Designing a nanobody against a bacterial PIN domain protein

The target was a bacterial PIN domain-containing protein, possibly represented here by a single domain. The binder was a nanobody of 125 residues.

Target sequence: MKFLLDSVICIDHFNGIDAATDFIRGEKESSLISVITRAEVLTGFGDDIPRDVFALLDALPHLPIERETADHAALLRQRYHWKLPDAFQAALALQYDCKLVTRNTKDFDPERHGFVIVPYRT

Starting nanobody: EVQLLESGGGLVQPGGSLRLSCAASGRSLLLYIIGWFRQAPGKGREFVATINFLGGRTYYGDSVKGRFTISRDNSKNTAYLQMNSLRAEDTAVYYCAAREITGGSTLTASNVEYWGQGTQVTVSS

The two are predicted to dock like this:
Amino acid sequence: MKFLLDSVICIDHFNGIDAATDFIRGEKESSLISVITRAEVLTGFGDDIPRDVFALLDALPHLPIERETADHAALLRQRYHWKLPDAFQAALALQYDCKLVTRNTKDFDPERHGFVIVPYRT
Amino acid sequence: EVQLLESGGGLVQPGGSLRLSCAASGRSLLLYIIGWFRQAPGKGREFVATINFLGGRTYYGDSVKGRFTISRDNSKNTAYLQMNSLRAEDTAVYYCAAREITGGSTLTASNVEYWGQGTQVTVSS
Repeated sequence: MKFLLDSVICIDHFNGIDAATDFIRGEKESSLISVITRAEVLTGFGDDIPRDVFALLDALPHLPIERETADHAALLRQRYHWKLPDAFQAALALQYDCKLVTRNTKDFDPERHGFVIVPYRT
Repeated sequence: EVQLLESGGGLVQPGGSLRLSCAASGRSLLLYIIGWFRQAPGKGREFVATINFLGGRTYYGDSVKGRFTISRDNSKNTAYLQMNSLRAEDTAVYYCAAREITGGSTLTASNVEYWGQGTQVTVSS
């Protein structure tokens, strides 16, 4: 089983939330990110981005966004009314047979969306 | 709503081939896992094959692996089951089945949301 980490999971780790750190370290060999996660995580830092942020992000495989991904994200956004970055994350998870790991249950309710895993509460 | 319409069933000799079609209306199959189940007389519905329309990933039941091929045509909103090297034990009513892809990566008889009405395949001398 492969895990696509949503941005909030990485952000929680860098904010010192132990449950996030434990998940990332425990599932390191099965975890991936997208360039959307990368961009959103980096956006949260100022001009002086710590080296350990790049060390973590660079250590994870990145799923590519291609034309097919965009077509699927558009359809998912139409169907579920997700914001476009969320629709891309869902499209990637579904395209590559991954579980989307997130705390965003407002958009990604795991009871409705079985591809979603909520790994911890904060 | 999704409506599923199977076609292509019929009578065929052992060793022969058939191609089943499952045309969908109402919604794009790109948001669905589509599959085929079959039901022989006196038995439950047996999983045959699935295709994830989004990524094109396929999965086959052990009894049909290597003989059957599931495929898709996005422009026609249609899934196909190519059945080769048919045997008497393949005789069954074949049902097209669908579930929204966000429900998970697997299709089982208990999690199907939409069933077709079925098409008879008979393999007989």

The site on the target combined helical residues (Glu68, His72, Leu75, Leu76, Arg79, Tyr80, Leu94 and Gln95) with loop residues (Trp82, Asp97 and Arg112 to Phe115). The nanobody approached it with its three variable loops, CDR1, CDR2 and CDR3. Numbering runs sequentially along each chain and follows no antibody convention.

All structures and outcomes here were computed from predicted interfaces, and none was measured. Each step applied swaps to the incumbent, the best design up to that point.

Step 1. The L54S and E100Q swaps seemed to hurt predicted binding. In CDR2, Leu54 had rested against the target's His72 and Leu94. In CDR3, Glu100 had formed a salt bridge with the target's Arg79 and a hydrogen bond with its Tyr80. The variant could not be placed reliably on the target. Serine offers little nonpolar surface and glutamine lacks glutamate's charge, so either loss could have mattered. The starting design was kept.

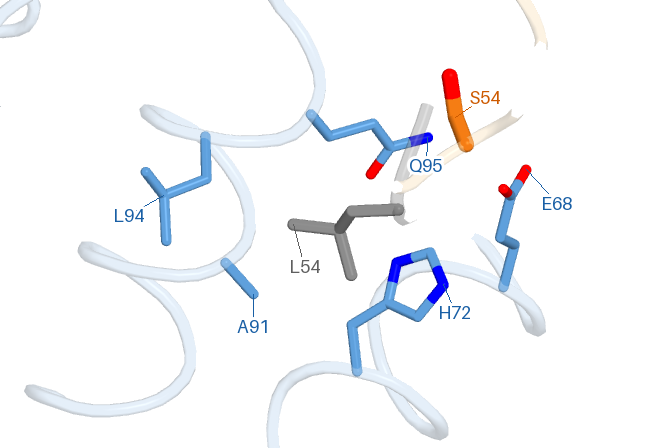
L54S laid onto the earlier pose near target His72 and Leu94, with the old side chain gray, the new one orange and target residues blue. These views use one predicted model apiece and draw its polar contacts as dashes; only those that persist from model to model count as bonds in the text.

Step 2. Against the incumbent, R57Y with E100A was predicted to give a poorer binder. Arg57 in CDR2 had paired with the target's Asp97, so these swaps removed the charged partners of both Asp97 and Arg79 on the target. No dependable binding arrangement emerged. Charge pairing probably helped to locate the nanobody, although the step could not show which pair mattered more. Both swaps were dropped.

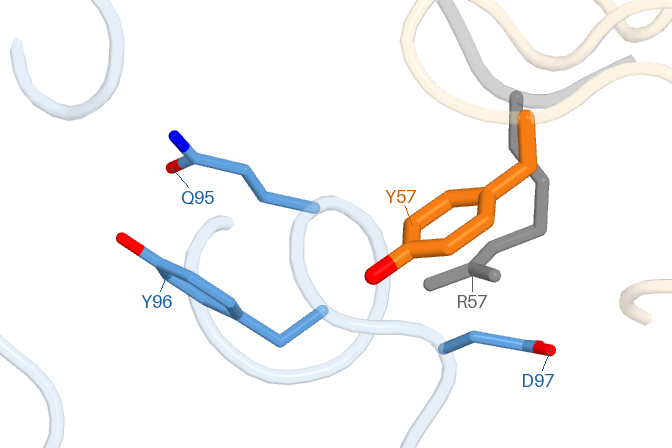
R57Y laid onto the earlier pose beside target Gln95, Tyr96 and Asp97.

Step 3. When L31F, T102R and G103L were modeled, the complex was destabilized. Leu31 in CDR1 had nestled against the target's Leu75, Leu76 and Arg79. In CDR3, Thr102 had touched the target's Tyr80, His113 and Phe115, hydrogen bonding to the first two, while Gly103 only brushed Arg112 and Gly114. All three replacements were larger and may have crowded the interface. The variant's position was uncertain, and it was set aside.

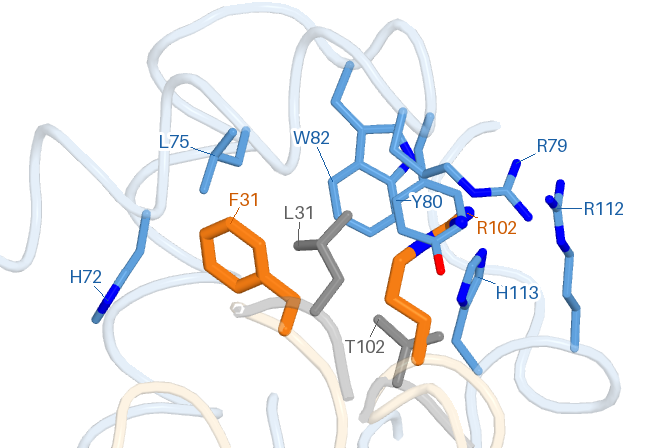
T102R and L31F laid onto the earlier pose among target Leu75, Arg79, Tyr80 and His113.

Step 4. The S28H and G103K swaps seemed to help predicted binding greatly. Ser28 in CDR1 had made no lasting contact, whereas His28 reached the target's Leu75. Lys103, like the glycine before it, only grazed the target's Arg112 and Gly114. The binder's Leu54 also shifted from the target's Leu94 toward Glu68. Covering more of a nonpolar leucine may have helped, but these modest changes did not fully explain so large a gain. The variant became the incumbent.

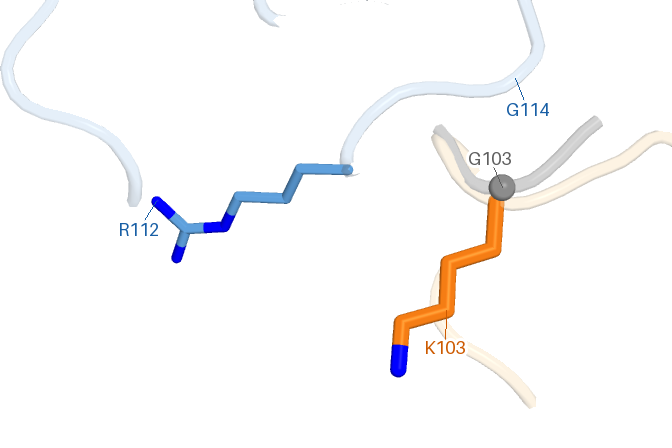
G103K beside target Arg112 and Gly114.

Step 5. Against the incumbent, L31D with F53S was predicted to give a far poorer binder. Aspartate put a charge where Leu31 had met the target's Leu75 and Leu76, and serine removed the CDR2 ring that had leaned on the target's Gln95. The model found no convincing fit. Shielding a carboxylate from water is costly, and the target's nearby Arg79 apparently could not rescue the combination. Neither swap was retained.

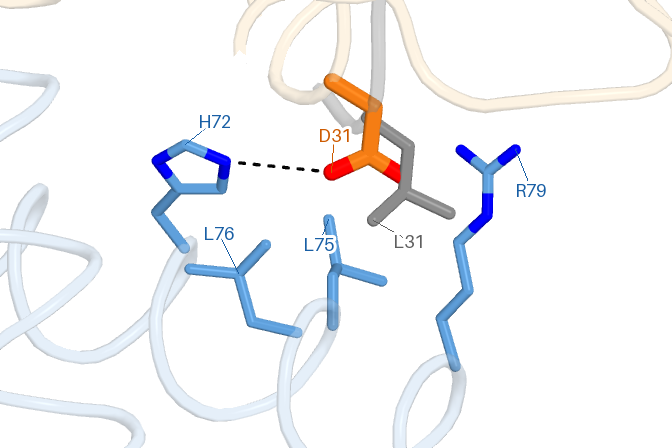
L31D among target His72, Leu75, Leu76 and Arg79.

Step 6. When L54R and T102K were modeled, the complex was severely destabilized. Leu54 had lain against the target's Glu68 and His72, and Thr102 among its Tyr80, His113 and Phe115. Arginine might have paired with Glu68, but no trustworthy pose formed. As in step 3, a long, positive side chain at binder position 102 may have been ill suited to a cluster of rings. The incumbent stood.

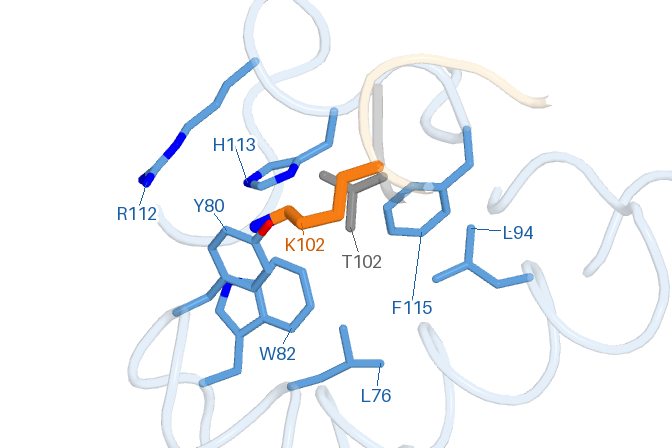
T102K laid onto the earlier pose near target Tyr80, His113 and Phe115.

Step 7. The H28N, G55N and T102V swaps seemed to help predicted binding. Asn28 kept only a faint touch on the target's Leu75. In CDR2, where Gly55 had made no regular contact, Asn55 lay against the target's Gln95 and hydrogen bonded to Asp97 and the backbone of Leu94. The binder's Leu54 returned from Glu68 to Leu94.

Val102, similar in shape to threonine, gave up the side-chain hydrogen bonds but kept the packing against the target's Tyr80, His113 and Phe115 and a backbone bond to Gly114. Shape therefore appeared more important there than the hydroxyl group. The gain could not be assigned to one swap, and all three were carried forward.

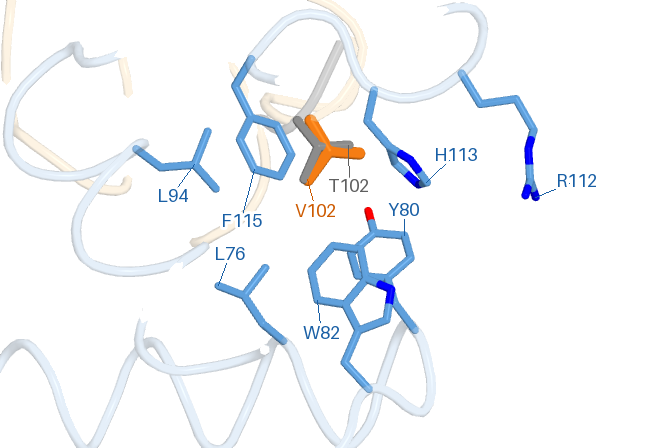
T102V among target Tyr80, Trp82, His113 and Phe115.

Step 8. Against the incumbent, L30S, L54H and K103S were predicted to give a much poorer binder. Leu30 in CDR1 had covered the target's His72 and Leu75, but Ser30 scarcely reached Leu75. His54 preserved leucine's contacts and hydrogen bonded to the target's His72 and the backbone of Ala91. Ser103 made a backbone bond to the target's Gly114, and Asn28 settled onto its Leu75. These additions apparently could not offset the loss of nonpolar side chains, and the variant was discarded.

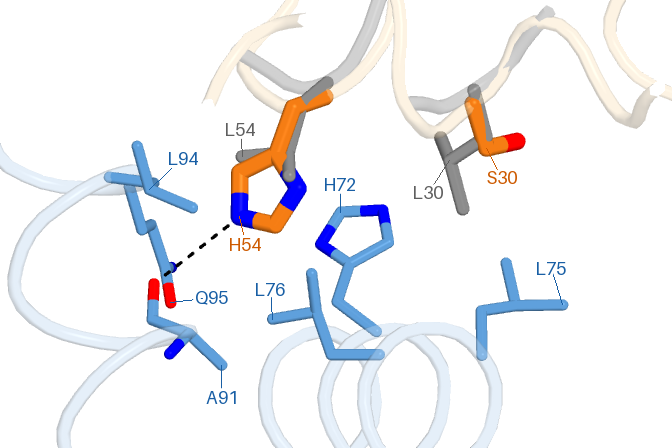
L54H and L30S near target His72, Leu75, Ala91 and Leu94.

Step 9. When R27Y, L54I and R57K were modeled, the complex was essentially unaffected. Arg27 in CDR1 had pressed against the target's Arg79 despite their like charges, and Tyr27 largely gave up that contact, perhaps trading packing for relief from repulsion. Ile54 still met the target's His72, Leu94 and Gln95. Lys57 kept the salt bridge to the target's Asp97, although Asn55 lost its bond to that residue. The conservative CDR2 swaps appeared tolerable, but the incumbent remained.

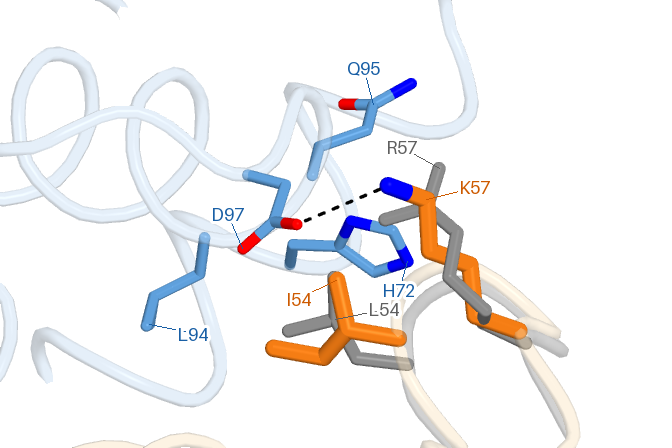
L54I and R57K beside target His72, Leu94, Gln95 and Asp97.

Step 10. The L31G and L54Y swaps seemed to hurt predicted binding badly. Glycine removed the side chain that had covered the target's Leu75 and Leu76, while tyrosine brought a bulky ring to the space by its His72, Leu94 and Gln95. The nanobody had no well-defined placement. A cavity at one position or crowding at the other could have been responsible, and both swaps were rejected.

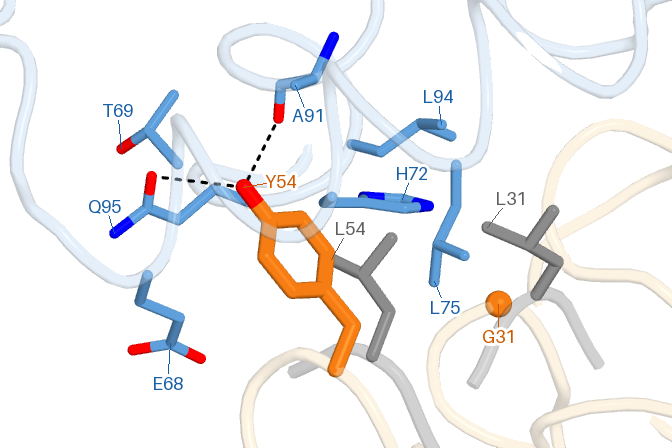
L54Y and L31G near target His72, Leu75, Leu94 and Gln95.

Step 11. Against the incumbent, R27T with K103I was predicted to give a far poorer binder. The nanobody adopted a different pose. Position 27 left the target's Arg79 and lay loosely near Leu94 and Asp97, while position 103 moved from the target's Arg112 and Gly114 to Asp71 and Leu75. Isoleucine may have favored a competing nonpolar patch, though the contacts did not establish the cause. The incumbent was kept.

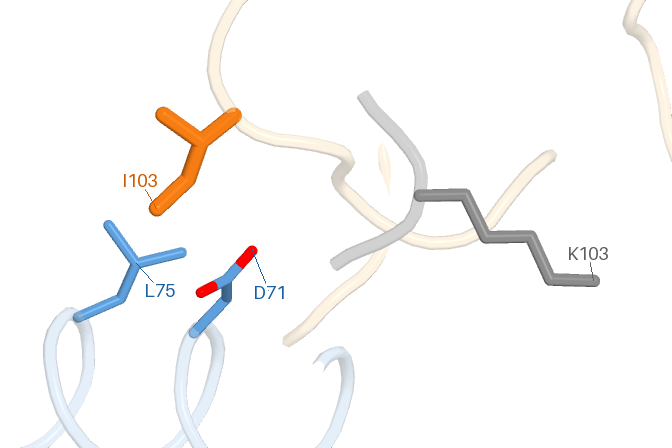
K103I beside target Asp71 and Leu75, with the old binder laid onto the new pose.

Step 12. When L31I and L54Q were modeled, the complex was strongly destabilized. No credible pose replaced the leucines' contacts with the target's Leu75 and Leu76 on one side and His72 and Leu94 on the other. Glutamine made position 54 polar. Isoleucine kept position 31 nonpolar, but it branches closer to the backbone and may have fitted differently. Neither swap was adopted.

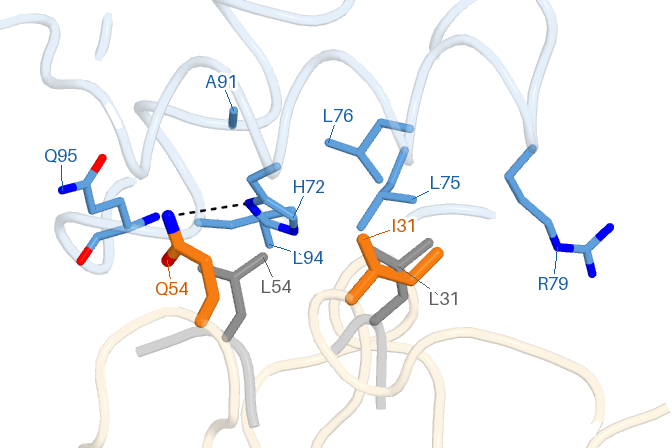
L54Q and L31I near target His72, Leu75, Leu76 and Leu94.

Step 13. The Y32Q and R57S swaps seemed to hurt predicted binding sharply. Tyr32 in CDR1 had skimmed the target's Arg79, and Gln32 made no consistent contact. Ser57 reduced the salt bridge with the target's Asp97 to a hydrogen bond. The binder's Arg27 and Leu30 also lost touch with the target's Arg79 and His72, respectively. Tyr32 may have supported the CDR1 loop, so the lost charge need not have been the only cause. The variant was dropped.

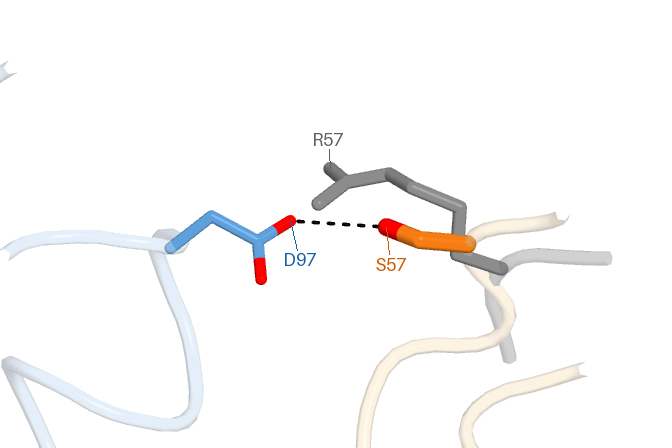
R57S beside target Asp97.

Step 14. Against the incumbent, R57K with V102E was predicted to give a much poorer binder, and its placement was unresolved. Lysine had maintained the bridge to the target's Asp97 in step 9, which made Glu102 the likelier cause. It put a carboxylate where valine had fitted among the target's Tyr80, His113 and Phe115. Variants with either charge at this position had now fared poorly, and the incumbent stood.

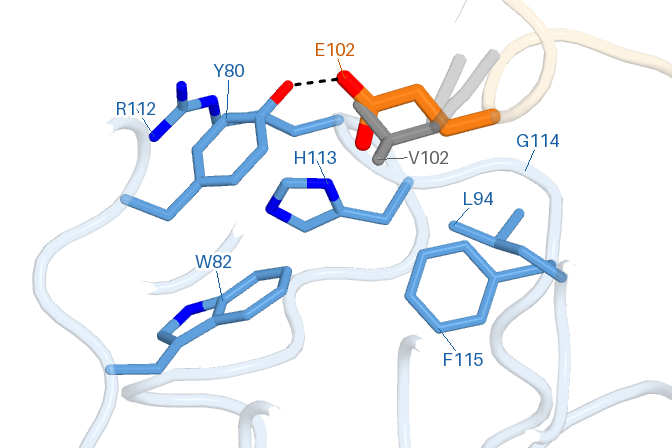
V102E among target Tyr80, His113, Gly114 and Phe115.

Step 15. When L30I and I101V were modeled, the complex was stabilized. Ile30 retained leucine's contacts with the target's His72 and Leu75, and Val101 in CDR3 retained isoleucine's contact with its Leu94. The binder's Asn55 lost its hydrogen bond to the target's Asp97. A subtly better nonpolar fit was plausible, but the contacts did not explain the gain. Both swaps were kept.

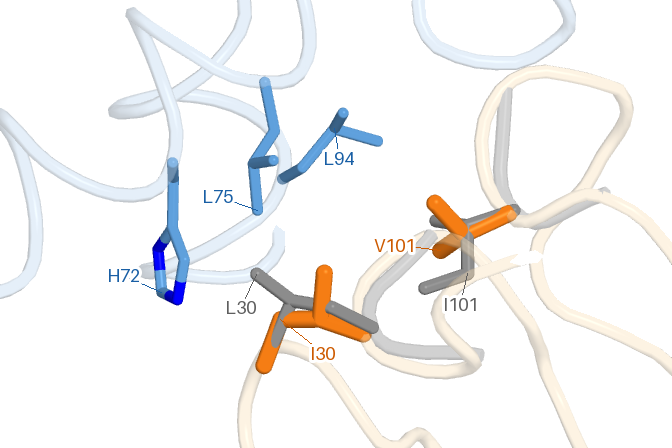
L30I and I101V beside target His72, Leu75 and Leu94.

This last incumbent was the best design overall and was predicted to bind far better than the start, with a confidently modeled interface. It carried S28N, L30I, G55N, I101V, T102V and G103K.

Final nanobody: EVQLLESGGGLVQPGGSLRLSCAASGRNLILYIIGWFRQAPGKGREFVATINFLNGRTYYGDSVKGRFTISRDNSKNTAYLQMNSLRAEDTAVYYCAAREVVKGSTLTASNVEYWGQGTQVTVSS

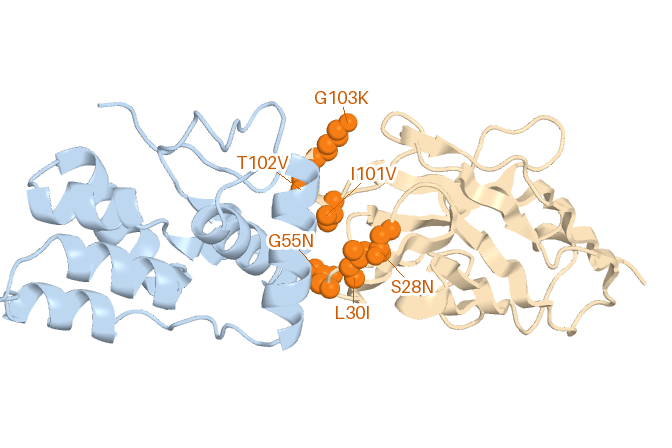
The final complex, with the target pale blue, the binder pale orange and side chains that differ from the start as orange spheres.

The predictions favored an aliphatic center: isoleucine or leucine at binder position 30 and leucine at 31 against the target's His72, Leu75 and Leu76, with leucine or isoleucine at 54 and valine or isoleucine at 101 against its Leu94. Position 102 suited a small, branched, uncharged residue beside the target's Tyr80, His113 and Phe115. Around this center, the favored designs paired Glu100 with the target's Arg79 and Tyr80, a positive residue at 57 with its Asp97, and Asn55 with its Leu94 backbone. They also kept Lys103 beside the target's Gly114.

Because swaps always came in groups, the cautions remained inferences. The predictions argued against replacing Leu31, putting polar or aromatic residues at 54, shrinking 30 to serine, placing a charge at 102, and giving up either salt bridge.